Designing a minibinder for the Klebsiella ribitol operon repressor

The target is the ribitol operon repressor from Klebsiella, possibly just one domain of it: MTQVGKMKKITIYDLAELSGVSASAVSAILNGNWKKRRISAKLAEKVTRIAEEQGYAINRQASMLRSKKSHVIGMIIPKYDNRYFGSIAERFEEMARERGLLPIITCTRRRPELEIEAVKAMLSWQVDWVVATGATNPDKISALCQQAGVPTVNLDLPGSLAVGDFG

The starting binder: DEDEEVEEEIAEMLAEFVFEVYEMYRNNDAEEYAKLMKEAKKELRKQIKNVLKKAKEEEEEEQ

Here is the predicted structure of the unmutated complex.
């Protein structure tokens, strides 16, 4: 039982005690409001470091600061009534749910303008991941996602083996 | 029927690949991710080739 801190959640009040500041200040720091509160960057870094060492909100706060993560992943397919695309979509949705991710799927009917529109919509909703299969213009999808800092995977049809992707 | 099985097997492999890439992306910095992704794509292509080659051999046997 050497992992008492891991078994027992460290509270914001524990961090306040360790840092020598109020719980309100710790909260402001971990929520990114320390500049508005006129808290020094040095103190903000100290509190953040202590939180990280204790396994507290640096995991939650660092995840939220770095993540800007919606936990939503998107898939773009050309047609629902195709066995290949339907199978991929079904498995995608199943595996996403197993991982606590919200899958969203949209159909472009092989129209390039709908394809681009879908990508832009997904990016505006800050999806964590864009997957396209059978895309009409996979390079353009990849470029849009890369510009937005969103990873993408373009899956091709059997026989082409063009699995193109960027992080 | 056999084409249907091949398509479904490839779809399964592709779906699994997406989530392997997702985990690699989440757990690694950009440089390490690029290395892992390059190797994962190579392995996936090899696996898909094997599935297609096996399906072709079965088709020729039924010739």
């Amino acid at each position: 039982m050497t992992q008492v801190g891991k078994m027992k959640k460290i509270t914001i009040y524990d961090l306040a005690e360790l840092s020598g500041v109020s719980a309100s200040a710790v909260s402001a720091i971990l929520n990114g409001n320390w500049k508005k509160r006129r808290i020094s960057a040095k103190l903000a870094e100290k509190v953040t470091r202590i939180a990280e060492e204790q396994g507290y909100a640096i995991n939650r706060q660092a995840s939220m600061l770095r993540s800007k993560k919606s936990h939503v992943i998107g898939m773009i397919i050309p047609k629902y009534d195709n066995r290949y695309f339907g199978s991929i979509a079904e498995r995608f949705e199943e595996m996403a749910r197993e991982r606590g991710l919200l899958p969203i799927i949209t159909c472009t009917r092989r129209r390039p303008e709908l394809e681009i529109e879908a990508v832009k919509a997904m990016l505006s909703w800050q999806v964590d991941w864009v997957v396209a299969t059978g895309a009409t213009n996979p390079d353009k999808i990849s470029a849009l996602c890369q510009q937005a800092g969103v990873p993408t995977v373009n899956l091709d049809l059997p026989g082409s083996l063009a699995v193109g992707d960027f992080g | 029927d056999e084409d249907e099985e091949v398509e479904e097997e490839i779809a399964e492999m592709l779906a699994e690949f997406v989530f392997e890439v997702y985990e690699m992306y989440r757990n690694n910095d950009a440089e390490e991710y690029a290395k892992l992704m390059k190797e994962a794509k190579k392995e996936l292509r090899k696996q898909i080739k094997n599935v297609l080659k096996k399906a072709k051999e079965e088709e020729e046997e039924e010739q």

All structures and effects here come from computational prediction, so real binding may differ.

The first variant puts serine in place of Ala11 and isoleucine in place of Tyr25, both in the binder's first helix. The starting design has no reliable docking position, so its residues have no contacts to compare. Predicted affinity is essentially unchanged. Ser11 meets the target's Trp129, while Ile25 finds no lasting partner. The starting design remains the running best.

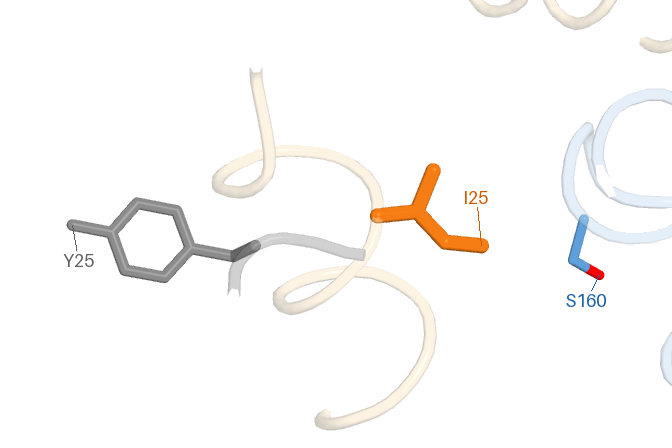
Isoleucine in place of Tyr25 near the target's Ser160, with the old binder overlaid on the new pose and the old side chain gray, the new one orange and target residues blue. Throughout, dashed lines are the polar contacts of just the one model drawn; some don't hold up in repeat predictions, and the text doesn't count them.

In the second helix, valine goes in place of Met37, alanine in place of Lys41 and glutamine in place of Arg45. The modelled interaction holds level. Val37 touches the target's Val163, Gln45 its Leu161, and Ala41 grazes both, apparently too little to matter.

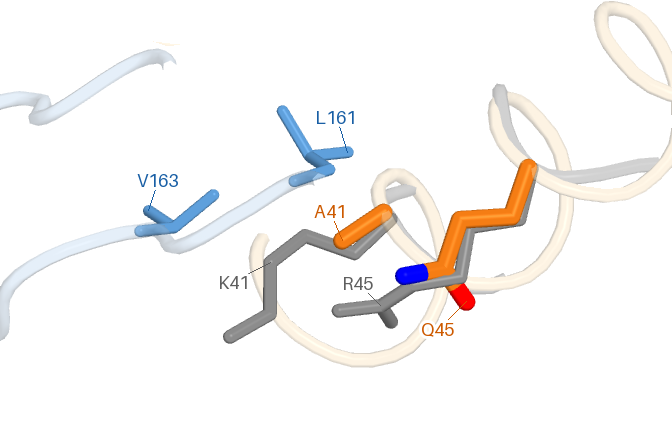
Glutamine at 45 and alanine at 41, with the target's Leu161 and Val163.

Next come aspartate in place of Leu14, glutamate in place of Val18 and tryptophan in place of Phe19, all in the first helix. Predicted affinity decreases, and the binder still does not settle. Two new charges may spoil a hydrophobic stretch that could otherwise be buried.

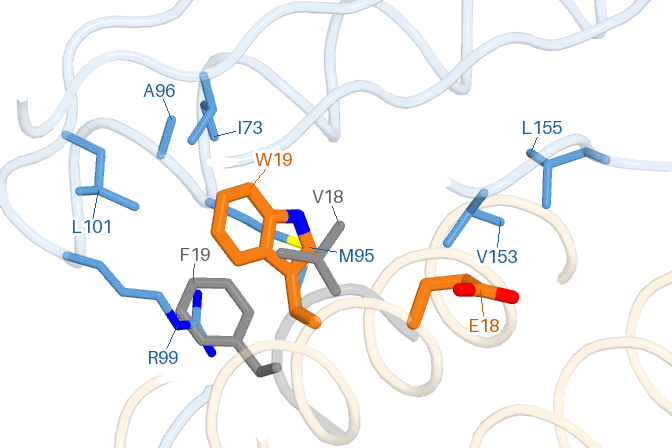
Tryptophan at 19 and glutamate at 18, with target residues including Ile73, Met95 and Leu155.

Another variant has serine in place of Asp1 at the binder's tip, with valine in place of Ile10 and methionine in place of Tyr22 in the first helix. The modelled interaction gets weaker, with no dependable contacts to say why.

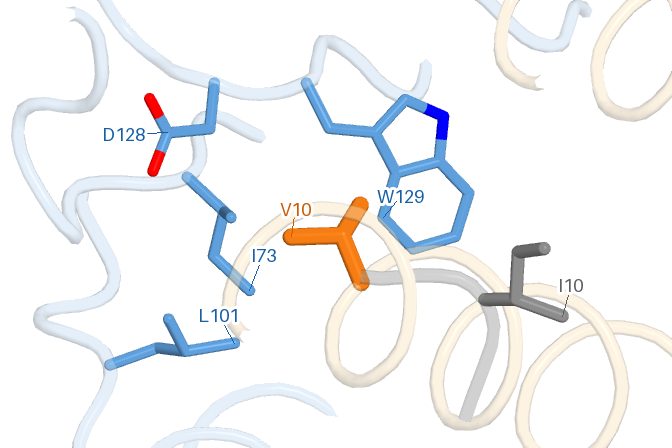
Valine at 10, with the target's Ile73, Leu101, Asp128 and Trp129.

The second helix then takes phenylalanine in place of Met37, alanine in place of Lys41 and isoleucine in place of Lys49. Predicted affinity hardly moves. Phe37 rests against the target's Val163, Ala41 brushes that residue and Leu161, and Ile49 has no consistent partner.

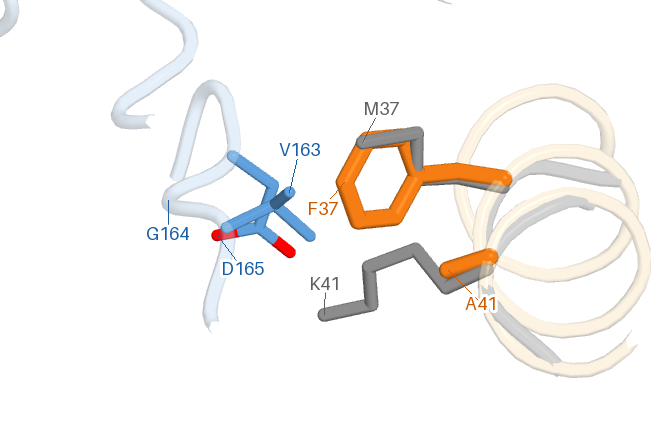
Phenylalanine at 37 and alanine at 41, with the target's Val163, Gly164 and Asp165.

Phenylalanine in place of Met37 is now paired with asparagine in place of Glu16, in the first helix. The modelled interaction is about the same, and the binder's placement stays uncertain.

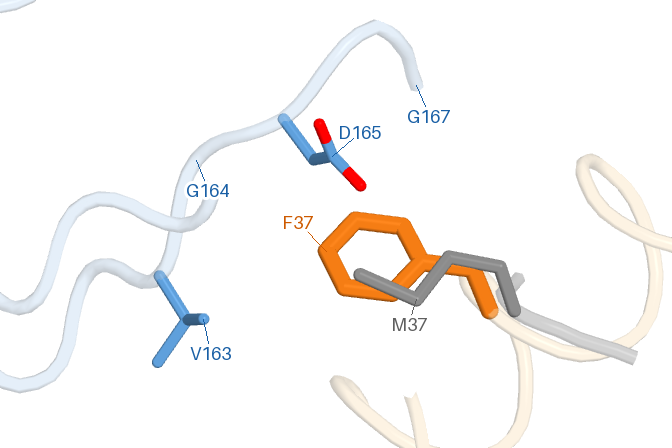
Phenylalanine at 37, with target residues including Val163 and Asp165.

Combining methionine in place of Tyr22 with phenylalanine in place of Met37 leaves predicted affinity roughly where it was. Neither new side chain keeps hold of the target.

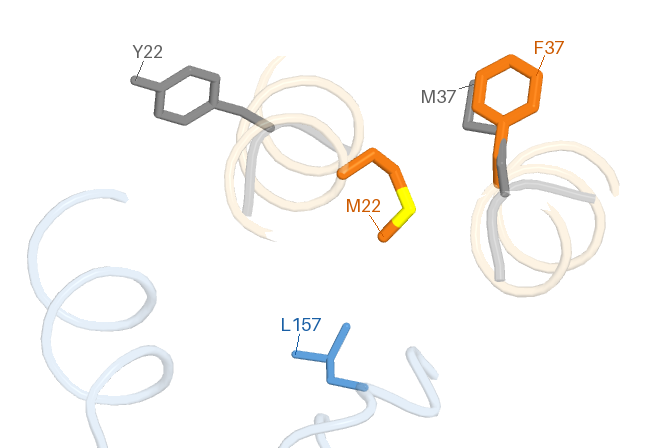
Methionine at 22 and phenylalanine at 37, with the target's Leu157.

The first helix receives lysine in place of Glu12, threonine in place of Phe19 and phenylalanine in place of Tyr22. No real change in the modelled interaction follows, and no clear binding position emerges.

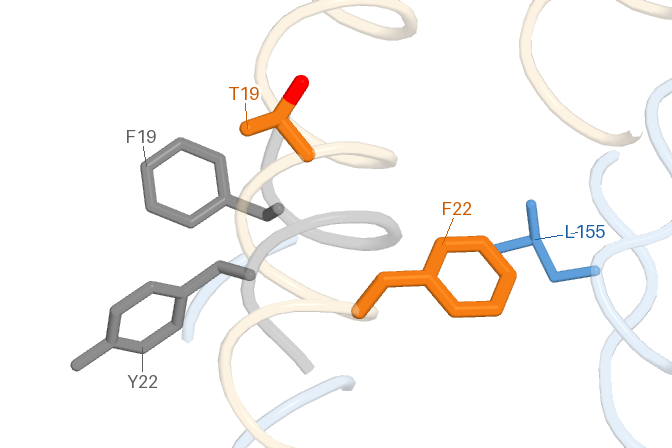
Threonine at 19 and phenylalanine at 22, with the target's Leu155.

Leucine in place of Ala15, in the first helix, comes with phenylalanine in place of Tyr33, in the second. Predicted affinity stays about level. Leu15 nestles among the target's Ile88, Arg91, Phe92 and Met95, and Phe33 meets its Trp129 and Phe166. These look like suitable hydrophobic pairings, so the contacts do not explain the lack of gain.

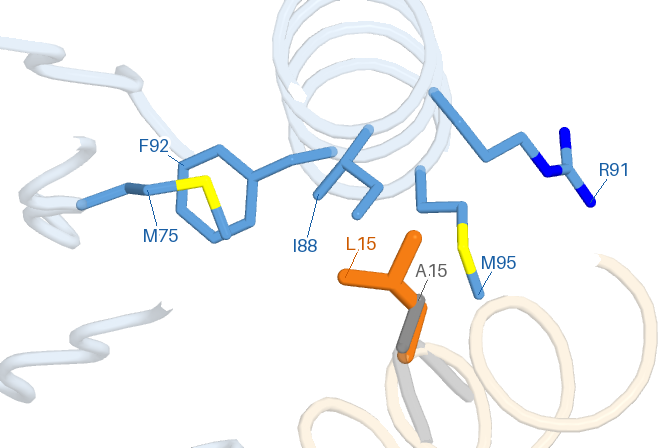
Leucine at 15, with the target's Met75, Ile88, Arg91, Phe92 and Met95.

With serine in place of Tyr33 and tyrosine in place of Lys41, both in the second helix, the modelled interaction is much as before. Tyr41 hydrogen bonds to the backbone of the target's Asp156, and Ser33 has no regular contact. Nothing has yet displaced the starting design.

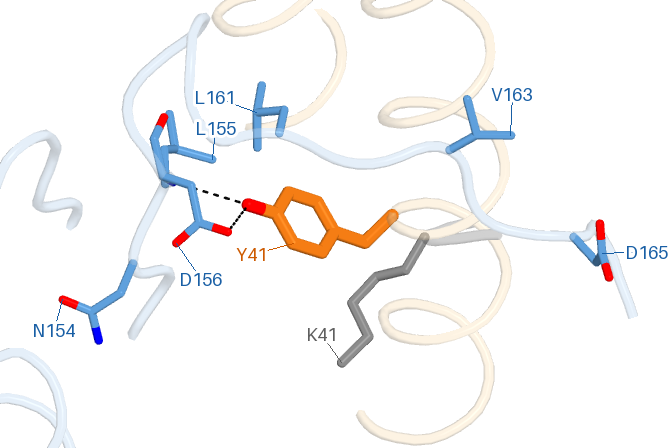
Tyrosine at 41, with target residues including Asn154, Asp156 and Leu161.

The next variant puts valine in place of both Glu7 and Ala11, a turn apart on the first helix. The modelled interaction gets stronger, and this becomes the running best. Val7 lies against the target's Arg83 and Tyr84, and Val11 against its Tyr84, Ser87, Ile88 and Arg91. Together the valines probably form a small hydrophobic ridge that anchors the binder along this target helix.

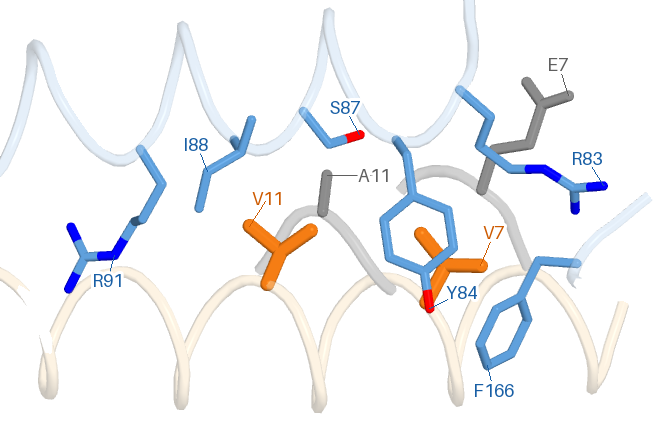
Valines at 7 and 11, with target residues including Arg83, Tyr84, Ile88 and Arg91.

On that background, aspartate goes in place of Glu12, tyrosine in place of Phe17 and leucine in place of Ala30. Glu12 forms a salt bridge with the target's Arg91, Phe17 leans on its Leu155, and Ala30, in the second helix, has no steady partner. Predicted affinity decreases, and the binder loses its defined position. The shorter acid may fall short of the arginine, or the added hydroxyl may sit poorly beside leucine.

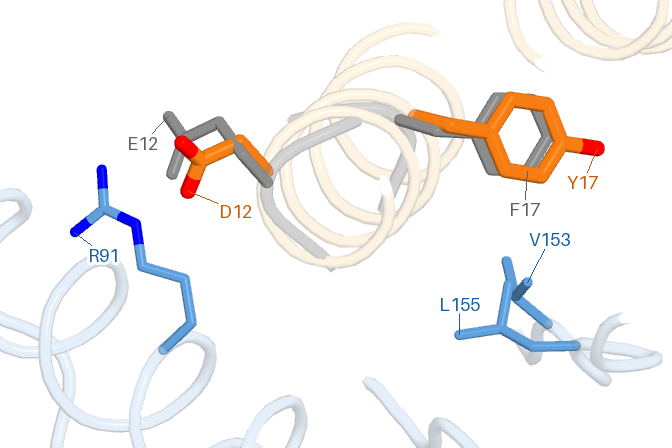
Tyrosine at 17 and aspartate at 12, overlaid on the earlier pose, with the target's Arg91, Val153 and Leu155.

Returning to the two-valine design, a variant places aspartate in place of Glu4 and leucine in place of Ala15. In this first helix, Glu4 only grazes the target's Arg83, and Ala15 touches its Arg91. Predicted affinity increases, and both substitutions join the running best. Asp4 makes a salt bridge with Arg83, while Leu15 reaches the target's Ile88, Arg91, Phe92 and Met95. The binder shifts: its Phe19, Tyr25 and Arg26 pick up the target's Leu101, Trp129 and Lys69 respectively, and its Val18 leaves Trp129. Leu15 brought no gain alongside Phe33, so it may need the valines, or Asp4 may supply the benefit.

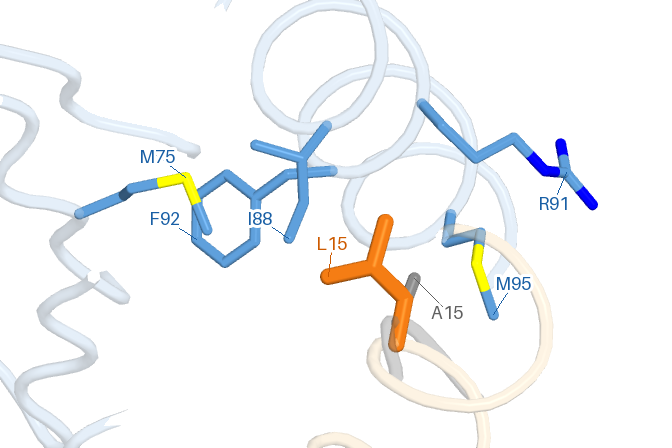
Leucine at 15, with the old binder overlaid, among the target's Met75, Ile88, Arg91, Phe92 and Met95.

Now tryptophan goes in place of Phe19 and phenylalanine in place of Leu36. Phe19 occupies a pocket formed by the target's Ile73, Phe92, Met95, Ala96, Arg99 and Leu101, while Leu36, in the second helix, touches its Ile12 and Ala23. The modelled interaction gets weaker. Trp19 keeps the same neighbours, and Phe36 meets the target's Ala23, Ser24 and Ser27. The binder's Glu16 and Lys41 gain salt bridges, but its Tyr22 loses a hydrogen bond to the target's Asp128, and its Arg26 leaves Lys69. The bulkier rings may nudge the helices out of place.

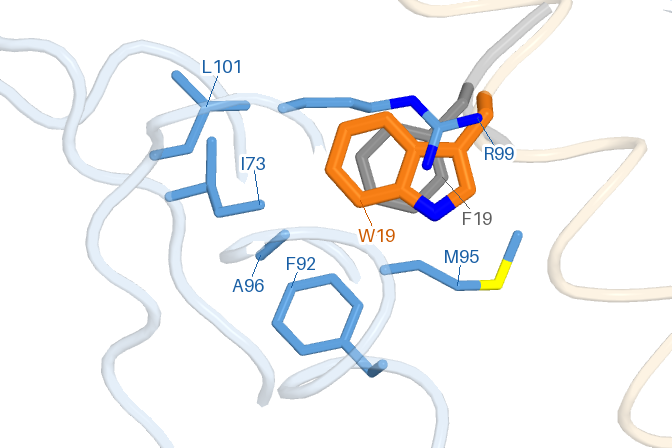
Tryptophan at 19, with target residues including Ile73, Phe92, Met95 and Leu101.

Serine in place of Glu16 and tryptophan in place of Glu23 remove two first-helix acids, one resting against the target's Lys36 and the other skimming its Asn31. Predicted affinity decreases. Ser16 just reaches the target's Met95, Trp23 lies against its Arg60, and the binder moves, gaining contacts with its Leu161 and Val163. Losing negative charge near these basic residues may outweigh the new packing.

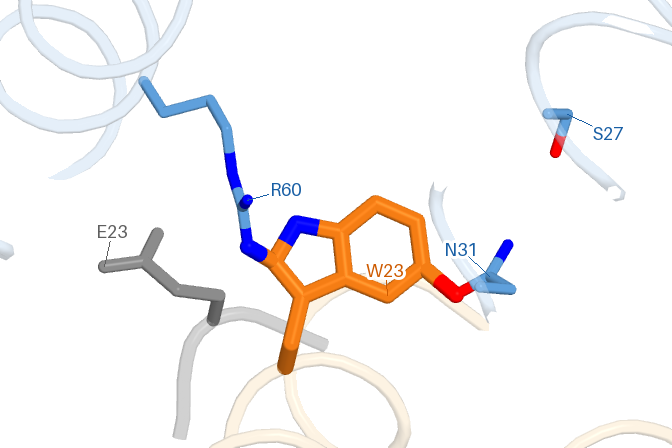
Tryptophan at 23, with the target's Ser27, Asn31 and Arg60.

Another variant has tyrosine in place of Phe17, aspartate in place of Glu23 and isoleucine in place of Tyr25. Phe17 and Glu23 lightly touch the target's Val153 and Asn31 respectively, while Tyr25 spreads across its Lys69, Trp129 and Pro151. The modelled interaction gets weaker, and the docking becomes unreliable. Isoleucine may be a poor stand-in for that broad ring, though Tyr17 is also suspect, since both variants carrying it come unseated.

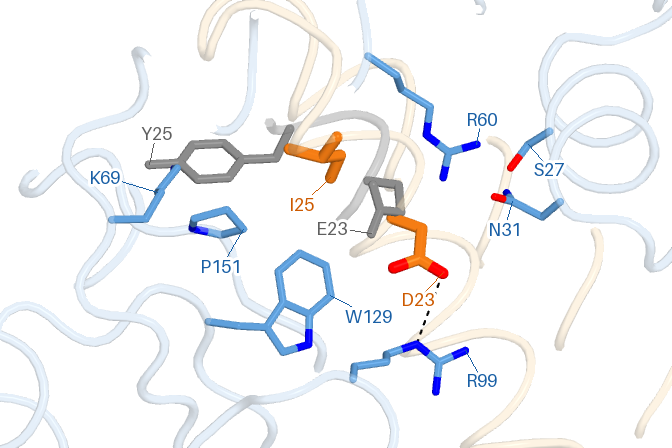
Isoleucine at 25 and aspartate at 23, with target residues including Asn31, Lys69, Trp129 and Pro151.

The running best next takes asparagine in place of Leu14, methionine in place of Tyr22 and phenylalanine in place of Met37. Leu14 touches the target's Tyr84 and Leu155. Tyr22 contacts its Leu101, Asp128 and Trp129, with a hydrogen bond to the aspartate, and Met37 has no stable partner. Predicted affinity increases sharply, and all three substitutions are kept. Asn14 hydrogen bonds to Tyr84 while staying against Leu155, Met22 settles against the target's Ile73 and Trp129, and Phe37 grazes its Val153. The binder's Ile10 gains the target's Pro158 and its Phe17 sits against Val153 and Leu155, though its Phe19 loses Leu101. A directional bond and a flexible hydrophobic side chain may seat the helix more snugly. Met22 and Phe37 did little for the starting design, but the background differs here, so Asn14 cannot take sole credit.

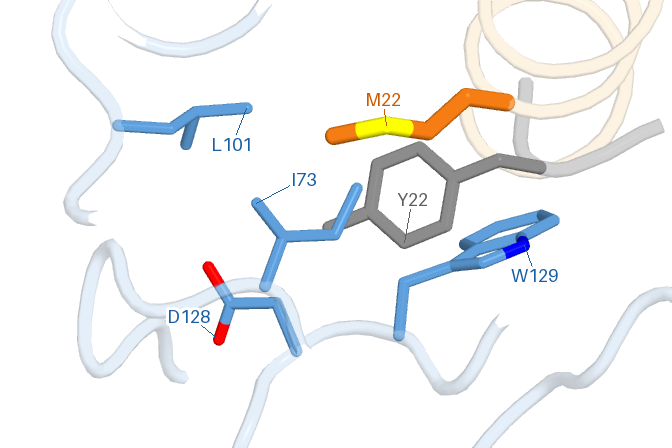
Methionine at 22, with the target's Ile73, Leu101, Asp128 and Trp129.

That variant is the overall best, with a confidently modelled interface and far higher predicted affinity than the start: DEDDEVVEEIVEMNLEFVFEVMEMYRNNDAEEYAKLFKEAKKELRKQIKNVLKKAKEEEEEEQ

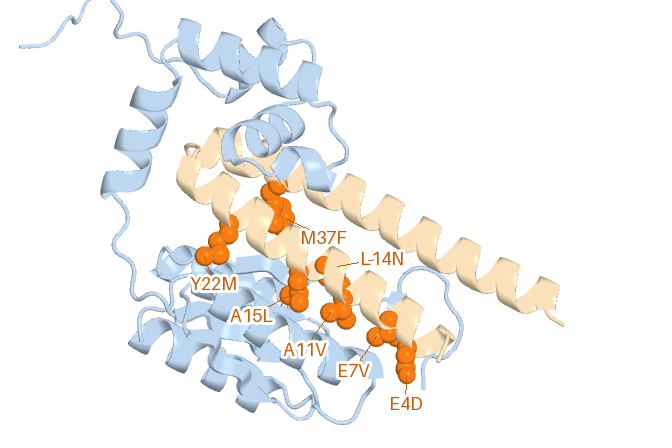
The final complex, with the target pale blue, the binder pale orange and side chains that differ from the start as orange spheres.

The predictions favor a binder whose first helix carries most of the interface. Valines at 7 and 11 and leucine at 15 follow the target helix from Arg83 to Met95, and phenylalanine at 19 fits beside the target's Ile73 and Ala96. Hydrophobic residues at 17, 18, 21 and 22 cover the target's strands around Trp129 and Leu155, with tyrosine at 25 extending over Trp129 and Pro151.

Polar groups are favored where they have partners: acids at 3 and 4 for the target's Arg83, glutamate at 12 for its Arg91, and a neutral asparagine at 14 for its Tyr84. The second helix adds support, with Lys41 bonding to the backbone of the target's Asn154, Arg45 pairing with its Asp156, and Ile48 and Leu52 covering its Leu161.

The predictions argue against charges at 14 and 18, tyrosine at 17, tryptophan at 19, and removing the acids at 16 and 23. Each was tried only alongside other substitutions, so these cautions are tentative.